The target is a ribosomal subunit interface protein from Candidatus Kaiserbacteria, possibly a single domain of it. Its site is mostly helical, with contributions from strands and loops, and mixes aromatic and aliphatic side chains with many lysines and arginines.

Target: MKVTVKATHTKLTPAVEDRIARICERLEKFANVPDPDALECNIEVGKITEHHRRGNVYRAEVNFTATGKYFRAVAEGETEVAALDLAHDEIKHELVHWKHREQSLVRRLGDRFKEWWHRLAVETGSNQ

Starting binder: SKEERRERIRELRAELAEKFAALMEQFEEDISDYEAKVEEAFAEYVDDDDDEEDDRLLIYLQYSDELEAIVAKHDKALDEAEREYERILRQ

Modelled complex:
Amino acid sequence: MKVTVKATHTKLTPAVEDRIARICERLEKFANVPDPDALECNIEVGKITEHHRRGNVYRAEVNFTATGKYFRAVAEGETEVAALDLAHDEIKHELVHWKHREQSLVRRLGDRFKEWWHRLAVETGSNQ
Amino acid sequence: SKEERRERIRELRAELAEKFAALMEQFEEDISDYEAKVEEAFAEYVDDDDDEEDDRLLIYLQYSDELEAIVAKHDKALDEAEREYERILRQ
């Protein structure tokens, strides 16, 4: 998997580097694809430099490409690790939403078959 | 005769109904086979961590091209059958 990490207005601590490695390791489970170089993860973490002096000081962005599909999440947190965790959670929510879309396509086809079967049974079974 | 034409149309509609039923059976079989592959892959990936559901989502993504191919195949077959029905309806 191709991994790119960018730090903005901050330096990567060992704790942040370890958390990024954990996130990439979990996303890398897609490496059982025919072309592992088709897997790409771009992570950006940085301190927000604008007018924020309260809790949400750090920003994390995770971009994940697998099997021709692209997932992107952005989150803010009180620490770099917190922002990364929230961004990772959002990637998981995008995966759930994508899976529900896939399941909806299957259900739609099943409903189309049942509708046509019902329509044809009515027309062949009734004299109008 | 007019009665003979009506009988032929009824026969064509009955044949189309059988084609739809066969396509539905093929679709259900393809989905069942896909689901068995996914379940087998998940069973091989047994892990003690707390995010097994997340791992299942990743396995679904890994097999997404196969599911999309099944959907595309049957979507096309159904569209073709619908066009055939429209031709019969216009007679």

The binder meets the site with two helices and the loop between them. Structures and changes in binding are all predicted here, never measured. Each design modifies the template, the best binder so far, and is compared with it.

## Design 1

Changing alanine 17 to lysine and aspartate 49 to glutamate leaves computed binding about level, so the template stays. On the first helix, Lys17 adds target Trp117 to the existing Leu120 contact without evident benefit. Loop position 49 has no lasting partner either way.

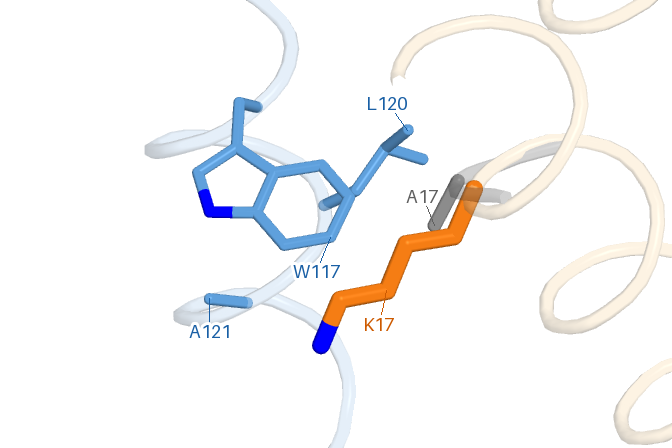
Alanine 17 to lysine near target Trp117, Leu120 and Ala121, with the old side chain gray, the new one orange and target residues blue. Only one of the repeated predictions is pictured each time, with dashes for its possible hydrogen bonds; only those that persist from model to model count as bonds in the text.

## Design 2

Alanine 17 to histidine with phenylalanine 20 to alanine is predicted to be tolerated, though not adopted. His17 hydrogen-bonds to target Trp117 and touches Leu120 and Ala121. Ala20 keeps target Trp116 but trades Leu120 for Trp117. Gains and losses may cancel.

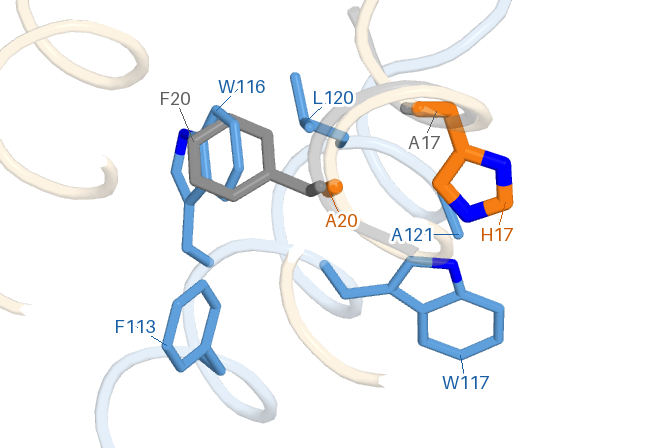
Alanine 17 to histidine and phenylalanine 20 to alanine, near target Trp116, Trp117 and Leu120.

## Design 3

With isoleucine 31 to proline, valine 71 to alanine and glutamate 82 to lysine, computed binding drops sharply. No reliable complex emerges. In the template, Ile31 and Val71 cover target Val106 and Leu109, and Glu82 pairs with Arg112. Helix distortion by proline, lost packing and charge repulsion are all plausible causes.

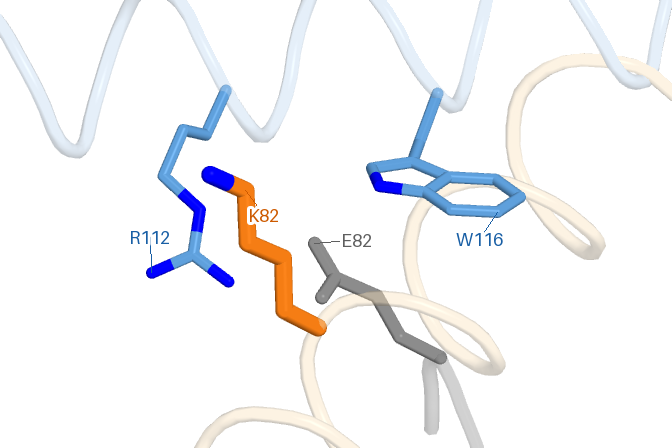
Glutamate 82 to lysine, overlaid on the template's pose, beside target Arg112 and Trp116.

## Design 4

Alanine 14 to histidine, leucine 16 to tryptophan and aspartate 49 to tryptophan together rank alongside the template, which is retained. Position 14 stays clear of the target, and position 16 still only grazes its Leu120. Trp49 gains target Lys29 as the binder's Tyr45 stops packing there.

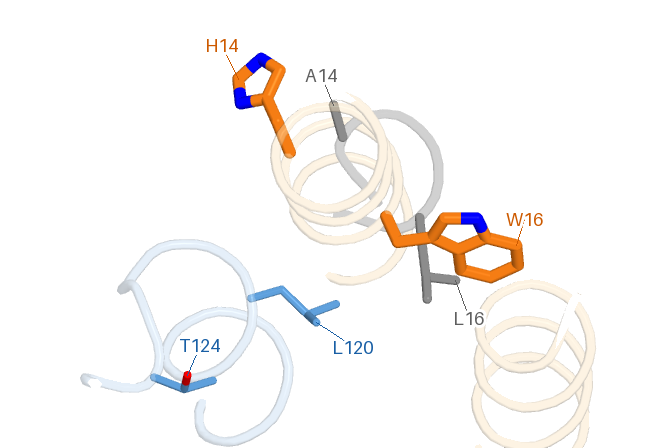
Alanine 14 to histidine and leucine 16 to tryptophan, with target Leu120 and Thr124.

## Design 5

The calculation strongly disfavors phenylalanine 20 to tyrosine, leucine 57 to isoleucine and leucine 61 to arginine. It cannot place this binder convincingly. The template's Leu61, on the second helix, sits among target Phe30, Phe64, Ala66, Lys69, Phe71 and Trp98. A positive charge in that largely nonpolar pocket is the likeliest problem, though it is not tested alone.

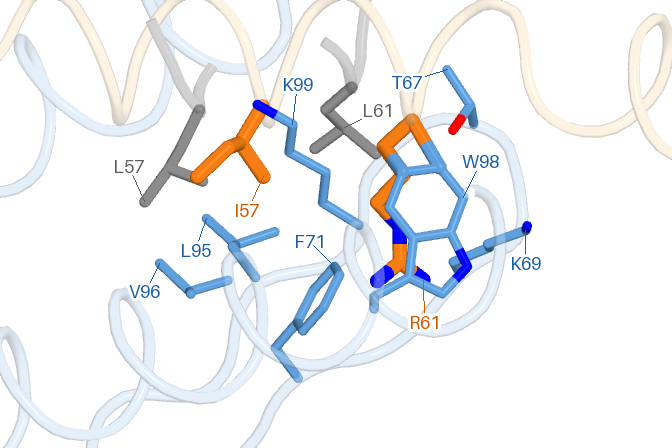
Leucine 61 to arginine and leucine 57 to isoleucine, near target Phe71, Val96 and Trp98.

## Design 6

Leucine 61 to aspartate plus leucine 78 to glutamine is much less likely to bind, by the model. Again there is no dependable pose. Polar groups, which are costly to bury, replace both the pocket leucine and the one lying against target Arg112 and Phe113.

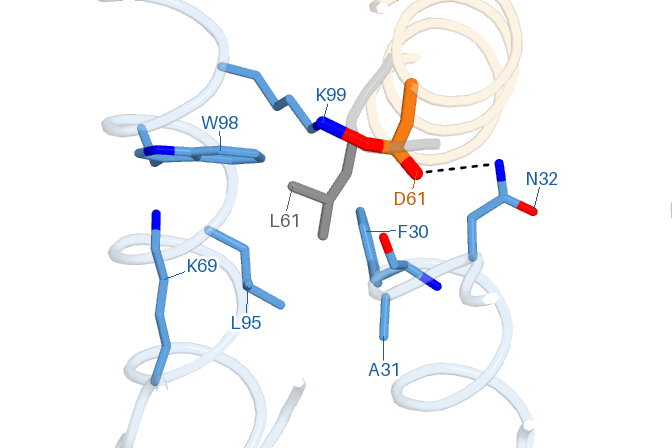
Leucine 61 to aspartate, with target Phe30, Lys69 and Trp98.

## Design 7

Tyrosine 60 to phenylalanine, serine 64 to aspartate and glutamate 68 to tyrosine rank far lower. Asp64 takes over Glu68's salt bridge to target Lys69, but also lies near the like-charged Glu102. Tyr68 hydrogen-bonds to that glutamate and packs on target Trp98, while binder positions 60, 61 and 64 all lose that ring, perhaps a poor exchange.

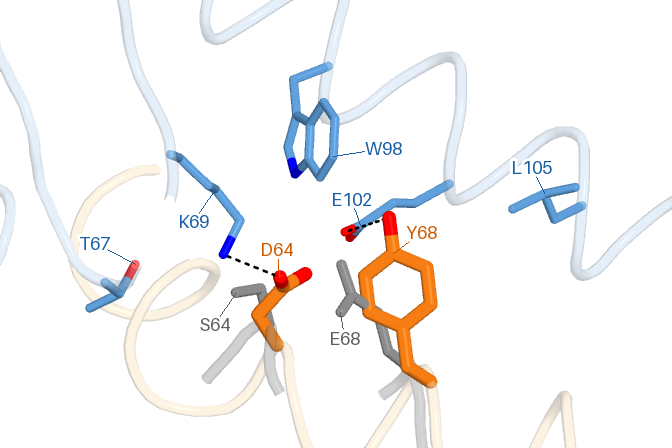
Serine 64 to aspartate and glutamate 68 to tyrosine, among target Lys69, Trp98 and Glu102.

## Design 8

Phenylalanine 20 to tyrosine and methionine 24 to tryptophan make little difference to computed binding, and neither is kept. Tyr20 still meets target Trp116 and Leu120, and Trp24 still meets Phe113. This suggests that Tyr20 is not the difficulty in design 5.

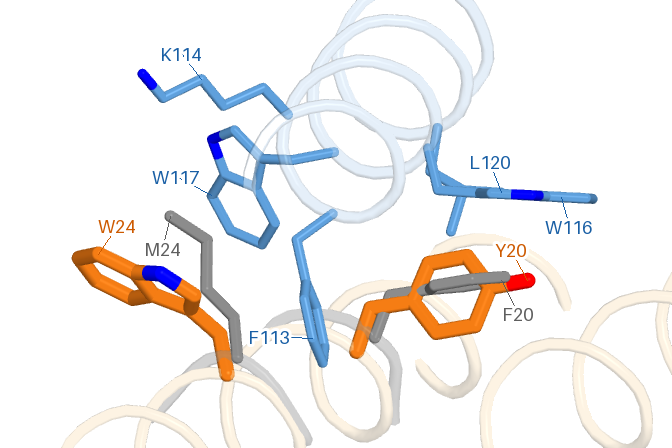
Phenylalanine 20 to tyrosine and methionine 24 to tryptophan, beside target Phe113, Trp116 and Leu120.

## Design 9

Computed binding goes down with leucine 61 to alanine and aspartate 75 to glutamate. Ala61 reaches only target Phe30, presumably leaving the pocket underfilled. Glu75 rests on target Leu109 instead of pairing with Arg112.

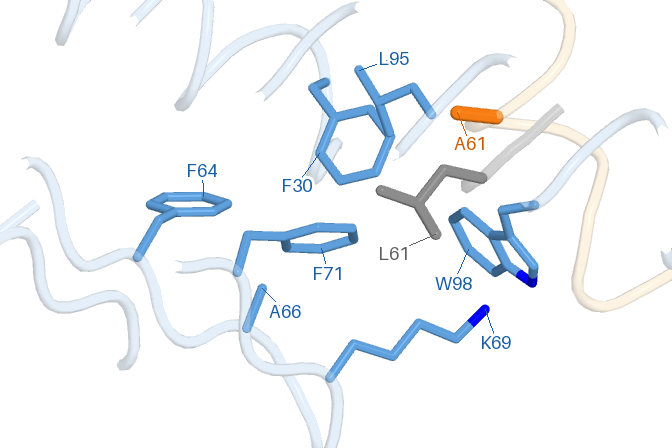
Leucine 61 to alanine, among target Phe30, Phe64, Phe71 and Trp98.

## Design 10

Aspartate 65 to proline with aspartate 75 to alanine is favored by the calculation and becomes the template. Salt bridges to target Lys69 and Arg112 go, although binder Glu68, Asp79 and Glu82 still serve those residues. Pro65 packs against target Thr67, and Ala75 skims Leu109 and Arg112. Binder Ser64 gains a hydrogen bond to target Glu102, and Tyr45 a backbone one to Lys29. The lost charge pairs may have been redundant, but neither replacement can be credited alone.

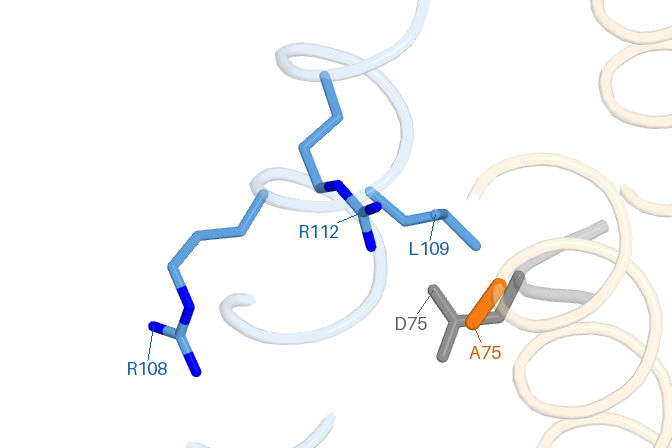
Aspartate 75 to alanine, near target Arg108, Leu109 and Arg112.

## Design 11

Aspartate 54 to asparagine and leucine 61 to phenylalanine are predicted to be very damaging. Asn54 still touches target Lys92 but cannot form the salt bridge. Phe61 keeps the pocket and adds target Leu95, yet loses a backbone hydrogen bond to Thr67, while binder Leu58 leaves target Phe64. The ring may be too bulky.

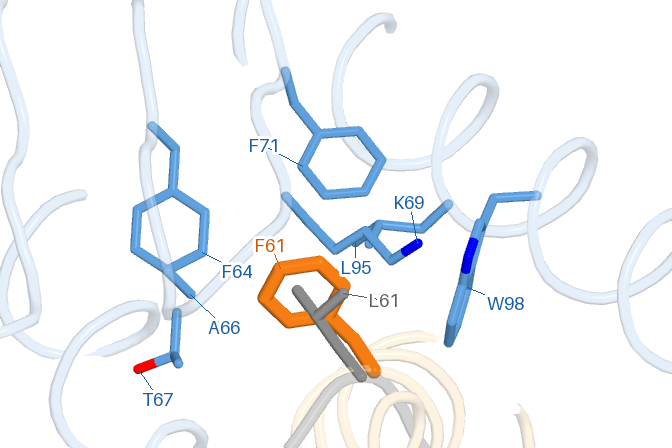
Leucine 61 to phenylalanine, among target Phe64, Thr67, Phe71, Leu95 and Trp98.

## Design 12

Isoleucine 59 to lysine with leucine 61 to valine ranks far below the template. The binder shifts. Position 59 loses target Phe30, and Val61 abandons the pocket around Phe64, Phe71 and Trp98 for Phe30, Leu95, Val96 and Lys99. A short, branched side chain may anchor the helix poorly.

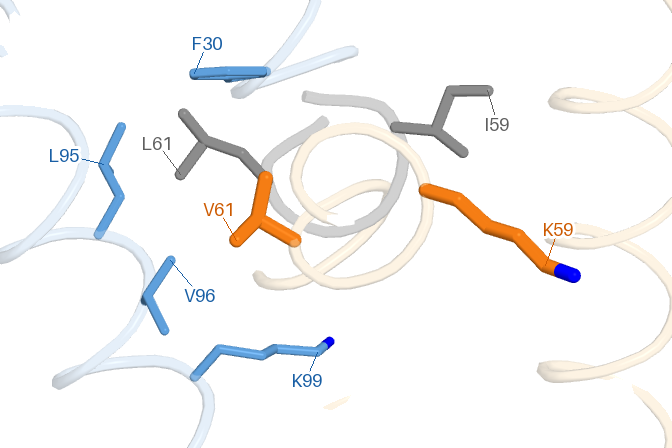
Isoleucine 59 to lysine and leucine 61 to valine, with the old binder overlaid on the new pose, near target Phe30, Leu95 and Val96.

## Design 13

The model is indifferent to tyrosine 45 to leucine with aspartate 55 to alanine, so the template stands. Leu45 lets go of target Lys29, Phe30 and Val33, and Ala55 loses the salt bridges to Arg26 and Lys29. Binder Asp51 now pairs with Lys29, possibly compensating.

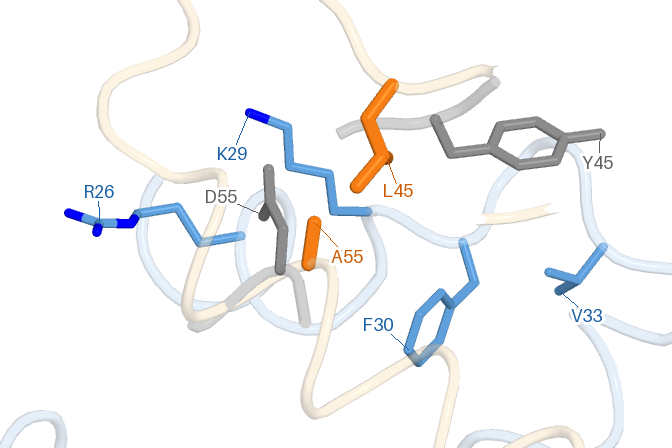
Tyrosine 45 to leucine and aspartate 55 to alanine, with target Arg26, Lys29 and Phe30.

## Design 14

Glutamine 62 to tyrosine and leucine 67 to aspartate make binding far less likely, by the model. No trustworthy arrangement is found. The template's Gln62 hydrogen-bonds to the backbone of target Phe30, and Leu67 lies against Glu102 and Val106. Tyrosine could disrupt the first contact, and aspartate would bring like charges together at the second.

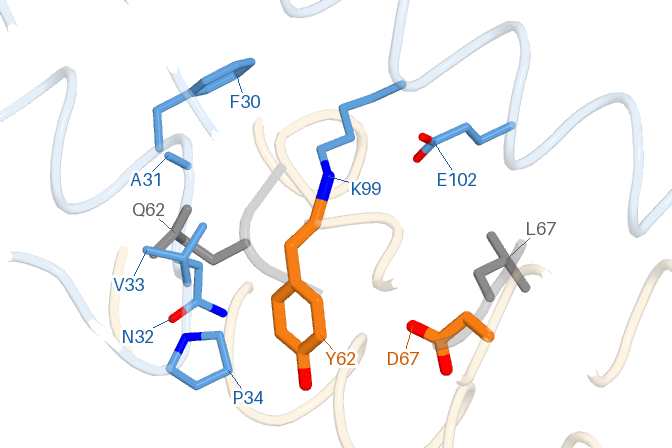
Glutamine 62 to tyrosine and leucine 67 to aspartate, near target Phe30, Val33 and Glu102.

## Design 15

Phenylalanine 27 to tyrosine, leucine 57 to histidine and tyrosine 60 to phenylalanine are strongly disfavored by the calculation. Tyr27 keeps its packing and adds a hydrogen bond to the backbone of target Val106. However, His57 loses target Leu95 and Lys99, and Phe60 loses Trp98, as in design 7. Thinner packing there may outweigh the new bond.

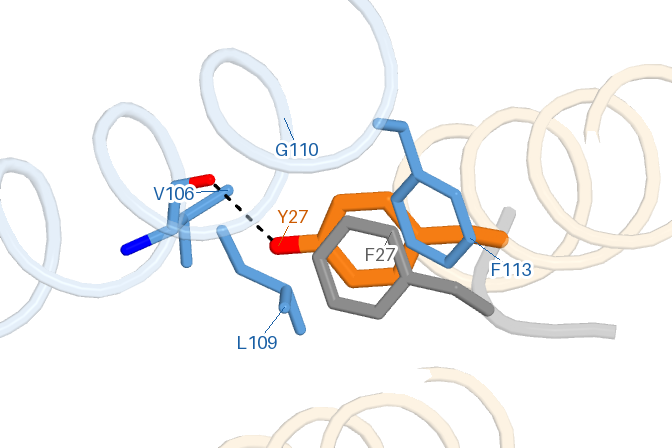
Phenylalanine 27 to tyrosine, beside target Val106, Leu109 and Phe113.

## Design 16

After leucine 58 to glutamine and leucine 61 to alanine, computed binding falls steeply. The pose is unresolved. The template's Leu58 covers target Leu27, Phe30 and Phe64, so making it polar while shortening its neighbor probably weakens one continuous hydrophobic patch.

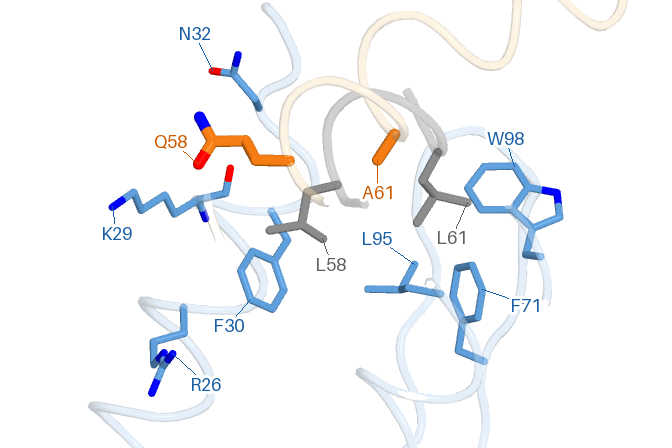
Leucine 58 to glutamine and leucine 61 to alanine, near target Phe30, Phe71 and Trp98.

## Design 17

Leucine 58 to tyrosine, isoleucine 59 to arginine and histidine 74 to phenylalanine rank much lower. Tyr58 gains target Arg26, Leu95 and a hydrogen bond to His88, but leaves Phe64. Arg59 and binder Tyr45 both lose target Phe30, while position 74 stays on Phe113. Uncovering these aromatic rings may account for the decline.

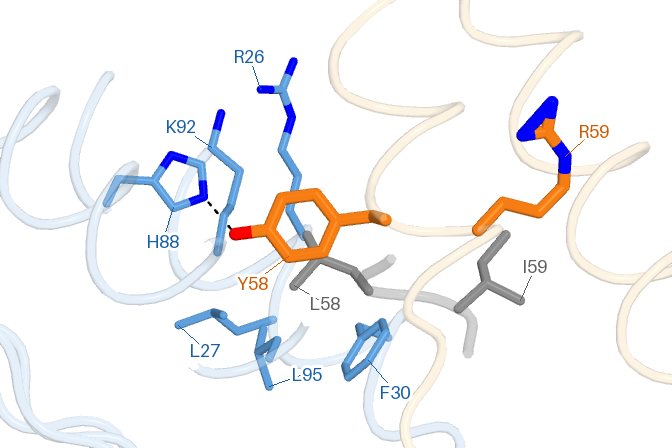
Leucine 58 to tyrosine and isoleucine 59 to arginine, with the old binder overlaid on the new pose, near target Phe30, His88 and Leu95.

## Design 18

Alanine 17 to histidine, tyrosine 45 to leucine and aspartate 54 to phenylalanine are predicted to be advantageous, and all are kept. Phe54 exchanges a salt bridge with target Lys92 for broad packing against Arg26, His88, Ile91, Lys92 and Leu95. Binder Asp49 and Asp50 now pair with target Arg26. His17 adds target Trp117, and Leu45 retains only Phe30. Since those two replacements also occur in designs with unchanged rank, Phe54 is the likeliest contributor, although it is not isolated.

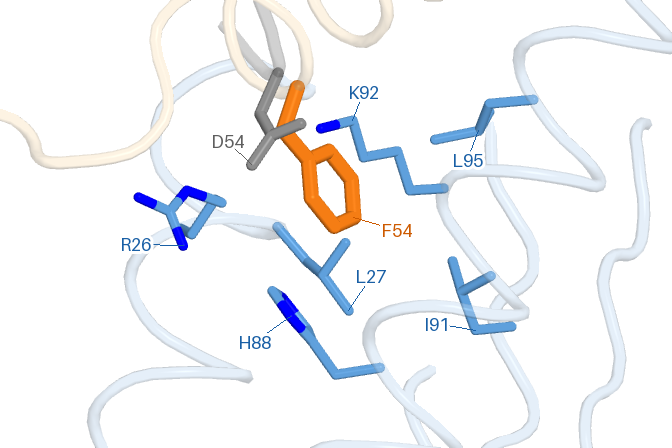
Aspartate 54 to phenylalanine, among target Arg26, His88, Ile91, Lys92 and Leu95.

## What the predictions favor

Design 18 is the best overall. It carries His17, Leu45, Phe54, Pro65 and Ala75, and ranks far above the start, with a confidently predicted interface.

Final binder: SKEERRERIRELRAELHEKFAALMEQFEEDISDYEAKVEEAFAELVDDDDDEEFDRLLIYLQYSPELEAIVAKHAKALDEAEREYERILRQ

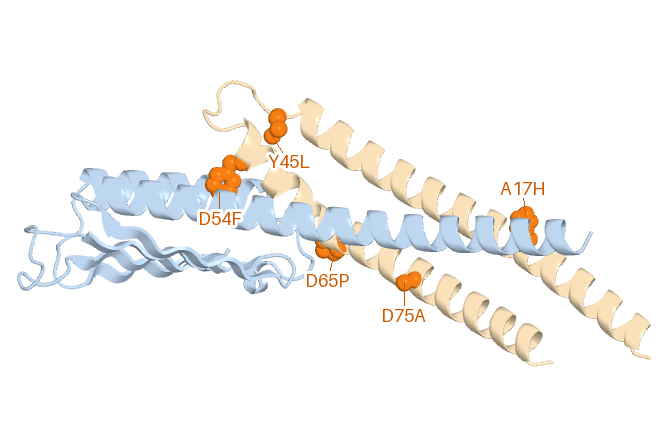
The final complex, with the target pale blue, the binder pale orange and side chains differing from the start as orange spheres.

The predictions favor a hydrophobic anchor on the binder's second helix. Leu61 suits the pocket around target Phe64, Phe71 and Trp98: every design replacing it ranks lower, though each carries other replacements. Around it, the favored set is Phe54, Leu57, Leu58, Ile59 and Tyr60, covering target Phe30, Ile91, Leu95, Val96 and Trp98.

Further along, nonpolar binder residues 27, 67, 71 and 78 cover target Val106, Leu109 and Phe113, while positions 17, 20 and 24 appear more permissive. Acidic residues in and just after the loop complement target Arg26, Lys29 and Lys92, as Asp79 and Glu82 do Arg112, but the salt bridges from positions 54, 65 and 75 appear dispensable.

The calculations argue against polar or charged groups in the hydrophobic anchor, a change of size at binder position 61, further acids beside target Glu102, and a positive charge facing Arg112.